Biochemist: A lone tyrosine stands out in the mostly helical site on our target, the excisionase from Providencia. The binder is a nanobody.

Target: MTLDNAYMTTKDVCEHLRISSRTLDRRRKRAVLPFPEPDCSYQGSENRWFKYKVLEWQTKDSELSKASRK

Starting nanobody: QVQLVETGGGLVQAGGSLRLSCAASGNTSGIIMMGWYRQAPGKQRELVAAINSQGLTAYADSVQGRFTISRDNAKNAVYLQMNSLTPEDTAVYFCNADSLLRGRRPEFKDYWGQGTQVTVSS

Modelled complex:
Amino acid sequence: MTLDNAYMTTKDVCEHLRISSRTLDRRRKRAVLPFPEPDCSYQGSENRWFKYKVLEWQTKDSELSKASRK
Amino acid sequence: QVQLVETGGGLVQAGGSLRLSCAASGNTSGIIMMGWYRQAPGKQRELVAAINSQGLTAYADSVQGRFTISRDNAKNAVYLQMNSLTPEDTAVYFCNADSLLRGRRPEFKDYWGQGTQVTVSS
């Protein structure tokens, strides 16, 4: 697996979304639109997500929040 | 309710370039993200590139630096500029649009084009 700008670590995700790692954990366990599972996760190594999955989730989460506001 | 039409596929020699286009029509106001996927025979469909309504992009590792996705909001179209093509890029390329369907229970719905063949010869 080639590691480059196409992957985001937990730190990268938290910085990108401007949330804490604890908040990210809650989003991963959320029943409605959970944050996606990592694309690369080995015992003893950092979780990594394809940037596309983070972008897709971020976009959907933002749009759902707008749709639910009064 | 959304129709997607891909154009620009074809046969090209290795090292060459192609530009794919995808135009969306129908009820396009709910589209939040568009992108390109590809599928080679015997392989799973994989993401190539995606772009959201704010212009943020993401690319597969295998195409980073060679492919560029862009969007024309006025035309509800996305484009994929493919440079430095290799035989491993040979696949059917599908346009995808993801929409938020508003209503009593908002939901997301994917729409897919019929695909366009890209063949890269050595």
């Amino acid at each position: 697996m080639t590691l480059d700008n196409a992957y985001m670590t937990t730190k990268d995700v938290c910085e990108h979304l401007r949330i804490s790692s604890r908040t990210l954990d809650r989003r991963r366990k959320r029943a409605v639109l959970p944050f996606p599972e990592p694309d690369c996760s080995y015992q003893g190594s950092e979780n990594r997500w394809f940037k596309y999955k983070v972008l897709e989730w971020q976009t959907k989460d933002s749009e759902l929040s707008k749709a639910s506001r009064k | 309710q959304v129709q997607l039409v891909e154009t620009g596929g074809g046969l090209v020699q290795a090292g060459g370039s192609l530009r794919l286009s995808c135009a969306a029509s129908g009820n396009t106001s709910g589209i939040i993200m568009m992108g390109w996927y590809r599928q080679a025979p015997g392989k799973q469909r994989e993401l190539v590139a995606a772009i959201n309504s704010q212009g943020l992009t993401a690319y597969a590792d295998s195409v980073q630096g060679r492919f560029t996705i862009s969007r024309d909001n006025a035309k509800n179209a996305v484009y994929l500029q493919m440079n430095s093509l290799t035989p491993e890029d040979t696949a059917v390329y599908f346009c995808n649009a993801d929409s938020l369907l508003r209503g009593r229970r908002p939901e997301f719905k994917d729409y897919w084009g019929q695909g366009t063949q890209v063949t890269v010869s050595s």

Structural biologist: Structures and binding effects here are all computed, not measured. Numbering is sequential along each chain, without an antibody scheme. Replaced residues are the nanobody's, and those they touch are the target's. Each step is compared with the reference, the best design so far.

Biochemist: Take I32T/R102S. Ile32 in CDR1 rests against target Thr59, Lys60 and Glu63, while Arg102 in CDR3 grazes Ala67. What is the net effect on binding?

Structural biologist: A predicted net loss, with no reliable pose to show new contacts. Threonine may cover the nonpolar parts of those target side chains less well, but Arg102 changes too.

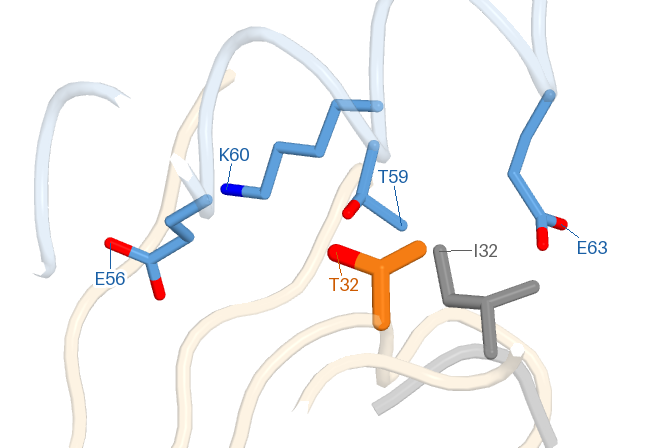
I32T near target Glu56, Thr59, Lys60 and Glu63, with the old side chain gray, the new orange and target residues blue. The close-ups each come from a single predicted structure, whose polar contacts are dashed; the text goes by what most predictions agree on, which may be fewer bonds.

Biochemist: In L56F/Y59G/P106G/F108W, CDR2's Leu56 contacts target Leu55, and Tyr59 brushes Ala6. In CDR3, Pro106 skims Leu64 and Ala67, and Phe108 lies against Lys60 and Leu64. Is this a downgrade?

Structural biologist: Yes, a predicted downgrade, and the placement is uncertain. The glycines may loosen the backbone, while larger rings may not fit.

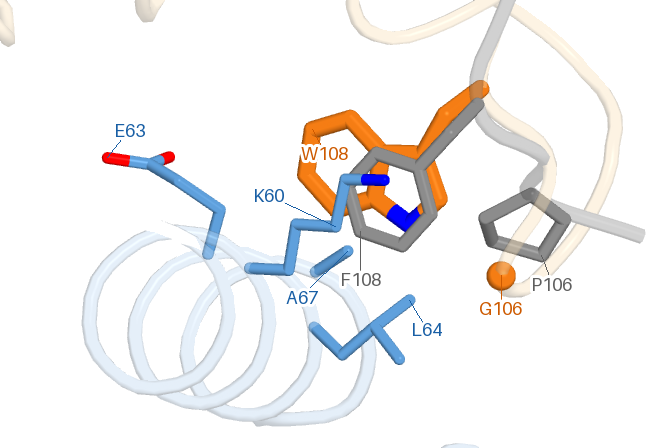
F108W and P106G overlaid on the reference pose, near target Lys60, Glu63, Leu64 and Ala67.

Biochemist: I32K/L56M changes the isoleucine on target Thr59, Lys60 and Glu63 and the leucine on Leu55. Would you expect it to destabilise the complex?

Structural biologist: Yes, it is likely destabilised, and no dependable pose emerges. Lysine could pair with Glu63, but it also brings positive charge near Lys60 and may pack less snugly.

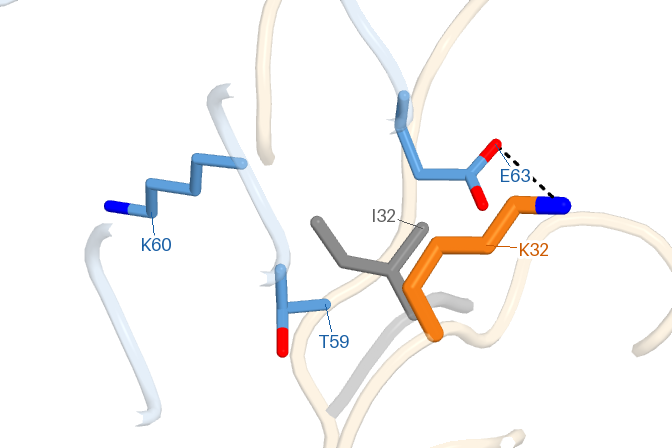
I32K beside target Thr59, Lys60 and Glu63.

Biochemist: Next is N52T/D98Y/R102F/F108E. CDR2's Asn52 hydrogen-bonds to target Thr59. CDR3's Asp98 forms a salt bridge with Lys60 but sits near the like-charged Glu56. Arg102 grazes Ala67, and Phe108 covers Lys60 and Leu64. Does affinity mature?

Structural biologist: No, predicted affinity erodes, and the docking is unresolved. Glutamate seems a poor partner for Leu64, though any of the replacements could contribute.

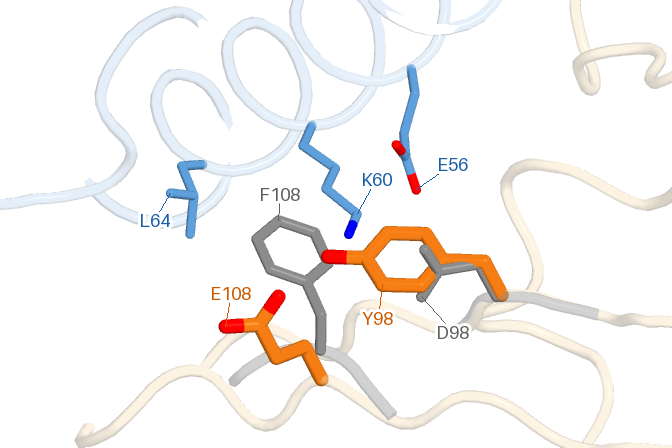
F108E and D98Y overlaid on the reference pose, near target Glu56, Lys60 and Leu64.

Biochemist: What is the net effect of I32H/M33V/R102F/F108L? CDR1's Met33 leans on target Leu55 and Glu56, Ile32 on Thr59, Lys60 and Glu63, Phe108 on Lys60 and Leu64, and Arg102 lightly on Ala67.

Structural biologist: A large predicted loss, without a trustworthy pose. Reshaping the packing of CDR1 and CDR3 together may leave too little to anchor the helix.

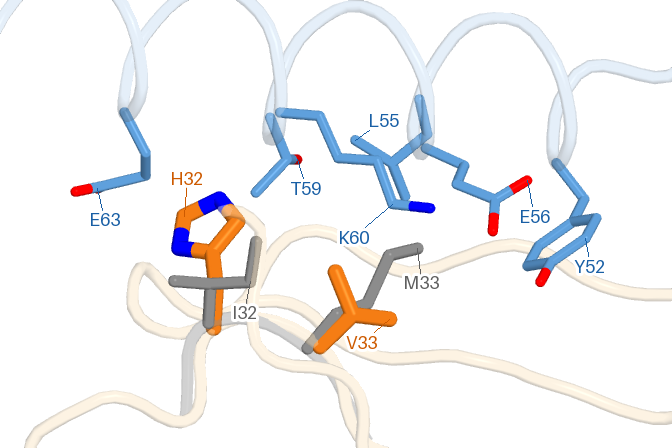
I32H and M33V overlaid on the reference pose, near target Tyr52, Leu55, Glu56, Thr59, Lys60 and Glu63.

Biochemist: L100I/F108L stays within CDR3, where Leu100 meets target Glu63 and Phe108 meets Lys60 and Leu64. A downgrade?

Structural biologist: Yes, a steep one in the predictions, with no settled binding mode. Both positions stay hydrophobic, so shape probably matters: isoleucine branches nearer the backbone, and leucine lacks the ring's broad face.

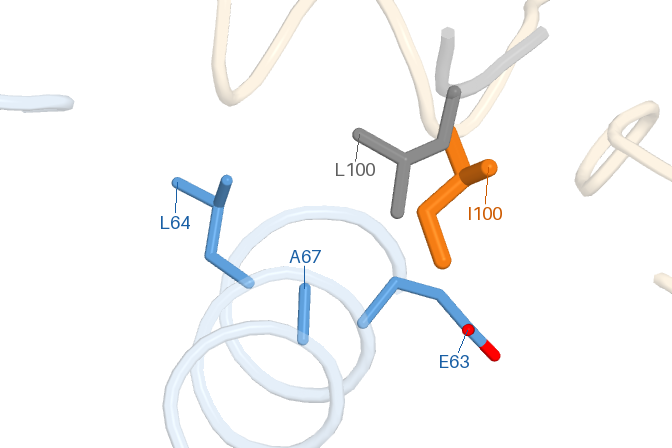
L100I overlaid on the reference pose, near target Glu63, Leu64 and Ala67.

Biochemist: Does I32K/L56T/Y59L/F108R destabilise the complex? It alters Ile32 on target Thr59, Lys60 and Glu63, Leu56 on Leu55, Tyr59 near Ala6, and Phe108 on Lys60 and Leu64.

Structural biologist: Yes, it is likely much less stable, and its orientation is unclear. Positive charges replace hydrophobic groups around target Lys60, plausibly adding repulsion to lost packing.

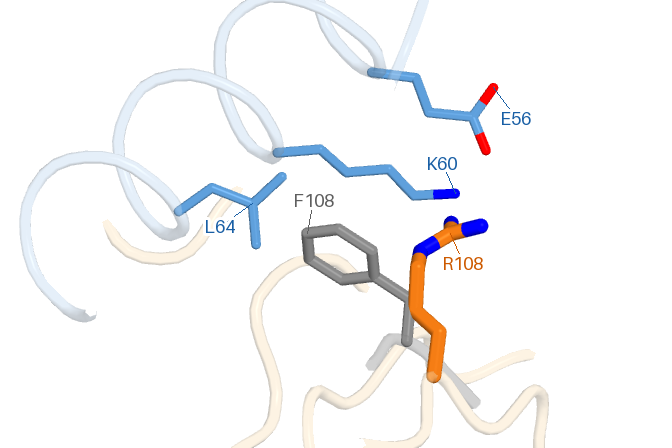
F108R overlaid on the reference pose, near target Glu56, Lys60 and Leu64.

Biochemist: Is A58V/D98G/P106A/F108L affinity-maturing? CDR2's Ala58 nestles against target Lys51 and Tyr52. Asp98 pairs with Lys60, Pro106 skims Leu64 and Ala67, and Phe108 covers Lys60 and Leu64.

Structural biologist: No, computed affinity falls, with no credible pose. Valine may crowd the alanine's niche, and the other replacements may weaken CDR3's hold.

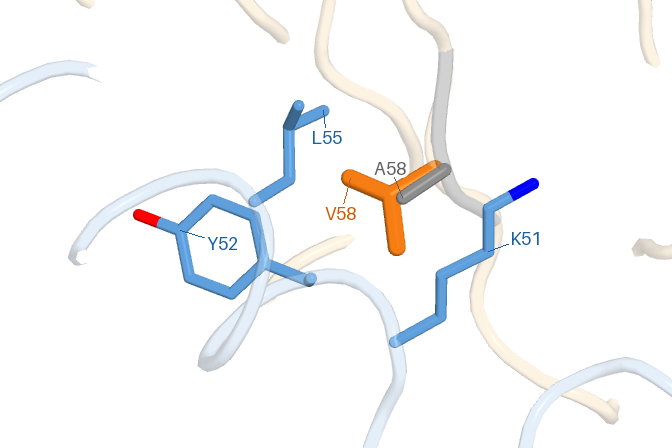
A58V overlaid on the reference pose, near target Lys51, Tyr52 and Leu55.

Biochemist: M33I/A58R/R102L/F108R replaces Met33 on target Leu55 and Glu56, Ala58 on Lys51 and Tyr52, Arg102 near Ala67, and Phe108 on Lys60 and Leu64. The net effect?

Structural biologist: A heavy predicted loss, and the contacts cannot be assigned. Each new arginine would probably sit beside a target lysine, and the one at 58 needs far more room than alanine.

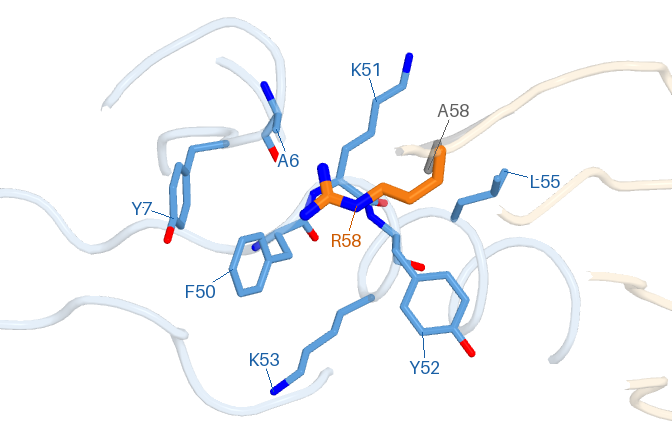
A58R overlaid on the reference pose, near target Ala6, Tyr7, Phe50, Lys51, Tyr52, Lys53 and Leu55.

Biochemist: Consider M33I/N52T/T57K/D98V. Met33 contacts target Leu55 and Glu56, Asn52 bonds to Thr59, CDR2's Thr57 brushes Lys51 and Leu55, and Asp98 lies between Lys60 and Glu56. A downgrade?

Structural biologist: No, a large predicted upgrade, and it becomes the reference. Ile33 packs against target Tyr52, Glu56 and Thr59. The others touch only lightly: Thr52 on Leu55 and Thr59, Lys57 on Lys51 and Leu55, Val98 on Tyr52 and Lys60. Better CDR1 packing and relief of repulsion from Glu56 may outweigh the lost hydrogen bond and salt bridge. But M33I, N52T and removal of Asp98 each appear in earlier losing combinations, so no single replacement earns the credit.

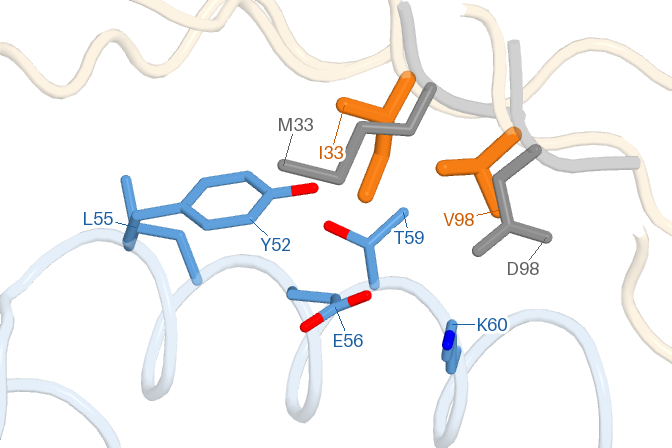
M33I and D98V beside target Tyr52, Leu55, Glu56, Thr59 and Lys60.

Biochemist: S53L/Q54Y is in CDR2, where Ser53 just reaches target Thr59 and Glu63, and Gln54 just reaches Ser62. Is the complex destabilised?

Structural biologist: No, it is likely stabilised, and both replacements join the reference. Leu53 packs against Glu63. Tyr54 lies on Thr59 and Ser62 and hydrogen-bonds to Glu63, while the nanobody's Leu100 gains contact with Leu64. The larger side chains seem to fill unused space along the helix.

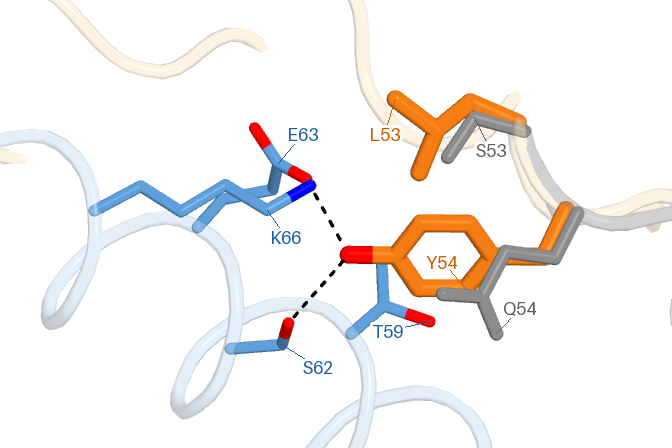
Q54Y and S53L beside target Thr59, Ser62, Glu63 and Lys66.

Biochemist: Does L53F/Y54F/L100F/R102V mature affinity? Leu53 rests on target Glu63, Tyr54 bonds to it while covering Thr59 and Ser62, Leu100 contacts Glu63 and Leu64, and Arg102 now forms a salt bridge with Glu63.

Structural biologist: No, predicted affinity erodes sharply. Phe53 adds contact with Thr59 and Phe100 with Ala67, but Phe54 keeps only Thr59, Val102 has no steady partner, and the nanobody's Pro106 no longer packs on Leu64. Glu63 loses its hydrogen bond and salt bridge, and surrounding a carboxylate with hydrocarbon is probably costly.

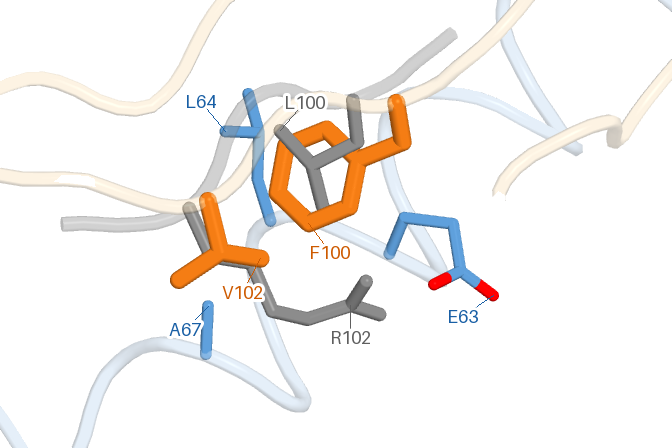
L100F and R102V beside target Glu63, Leu64 and Ala67.

Biochemist: What is the net effect of I33L/L56M/P106L/F108A? Ile33 sits on target Tyr52, Glu56 and Thr59, Leu56 on Leu55, Pro106 on Leu64, and Phe108 on Lys60 and Leu64.

Structural biologist: A large predicted loss, with no convincing pose. Removing the ring and the proline could uncover Leu64, although the other replacements may also disturb the fit.

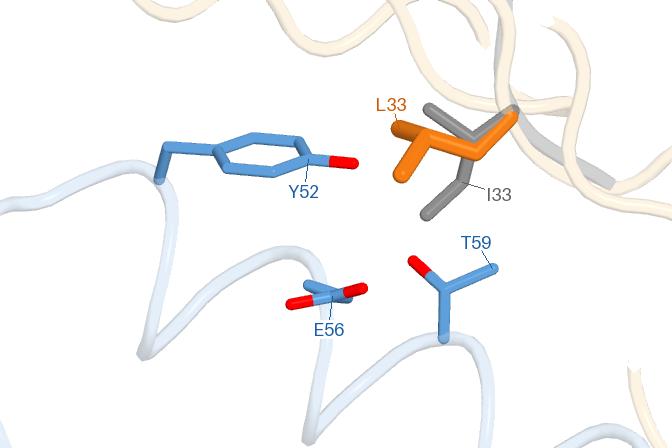
I33L overlaid on the reference pose, near target Tyr52, Glu56 and Thr59.

Biochemist: I33N/P106S changes the isoleucine against target Tyr52, Glu56 and Thr59 and the proline against Leu64. Is that a downgrade?

Structural biologist: Yes, a predicted downgrade. Asn33 hydrogen-bonds to Tyr52 and keeps Thr59, while Ser106 only skims Leu64 and Ala67. Nanobody Thr52, Arg102 and Phe108 gain packing on target Leu55, Ala67 and Leu33 respectively, but Lys57 loses a backbone hydrogen bond to Lys51. Apparently the gains do not repay that bond and the lost hydrophobic fit.

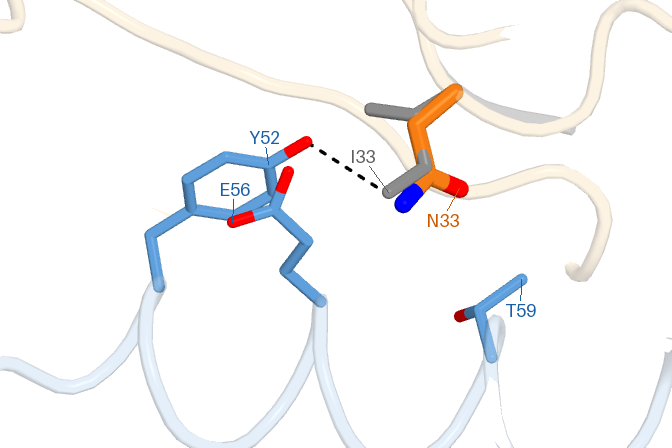
I33N beside target Tyr52, Glu56 and Thr59.

Biochemist: In T52N/L53N/E107G/K109Y, Thr52 brushes target Leu55 and Thr59, Leu53 rests on Glu63, and CDR3's Glu107 and Lys109 have no steady target contact. Would that destabilise the complex?

Structural biologist: Yes, it is likely destabilised. Asn52 hydrogen-bonds to Thr59 and Asn53 to Glu63, while Gly107 and Tyr109 still find no partner. However, the nanobody loses the packing of Ile33 on Tyr52 and Tyr54 on Thr59, and Lys57's backbone bond to Lys51. The new bonds may come at the expense of the overall seating.

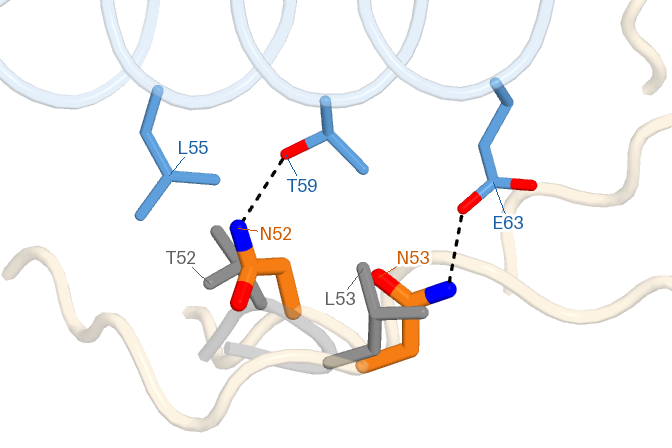
T52N and L53N beside target Leu55, Thr59 and Glu63.

Biochemist: Is T52N/L53N/Y54Q/V98K affinity-maturing? Thr52 brushes target Leu55 and Thr59, Leu53 rests on Glu63, Tyr54 engages Thr59, Ser62 and Glu63, and Val98 grazes Tyr52 and Lys60.

Structural biologist: No, computed affinity drops steeply, and the pose is undetermined. CDR2 probably loses packing, and Lys98 may be repelled by target Lys60.

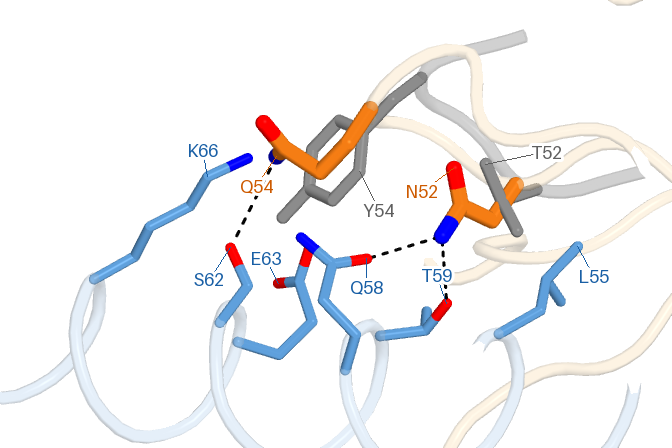
Y54Q and T52N overlaid on the reference pose, near target Leu55, Gln58, Thr59, Ser62, Glu63 and Lys66.

Biochemist: Which design is best overall?

Structural biologist: The one carrying M33I/N52T/S53L/Q54Y/T57K/D98V. It is predicted to bind far better than the start, with a confidently modelled interface.

Final nanobody: QVQLVETGGGLVQAGGSLRLSCAASGNTSGIIIMGWYRQAPGKQRELVAAITLYGLKAYADSVQGRFTISRDNAKNAVYLQMNSLTPEDTAVYFCNAVSLLRGRRPEFKDYWGQGTQVTVSS

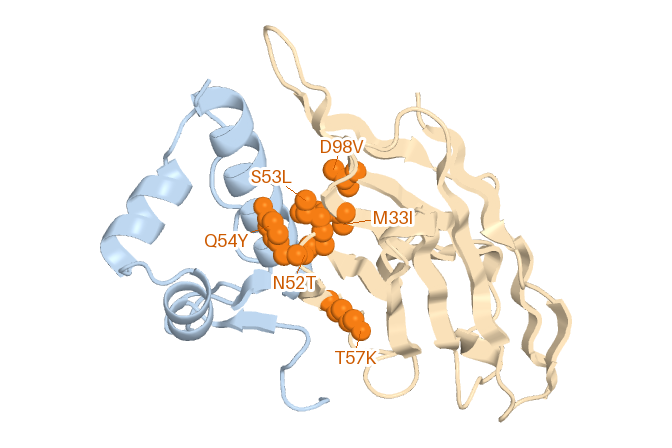
The final complex, target pale blue and nanobody pale orange, with side chains that differ from the start as orange spheres.

Biochemist: What does this target want from a binder?

Structural biologist: The predictions favor close hydrophobic packing along the helical stretch from target Lys51 to Leu64. On the nanobody, that means branched Ile32 and Ile33 around Thr59, Leu56 on Leu55, and Leu100, Pro106 and Phe108 around Leu64. Leu47, Ala50 and Ala58 join Ile33 against target Tyr52, and Lys57's backbone bonds to Lys51. Target Glu63 seems to want both cover and polar partners: packing from Leu53, a hydrogen bond from Tyr54 and a salt bridge from Arg102.

They also favor a small, neutral residue at nanobody position 98, between the target's opposite charges, and little bulk at 58. They disfavor new positive charges near Lys60, stripping Glu63 of its partners, and trading packing for isolated hydrogen bonds. Every variant that replaces Ile32 or Phe108 fares worse, but replacements always come in groups, so these preferences remain inferences.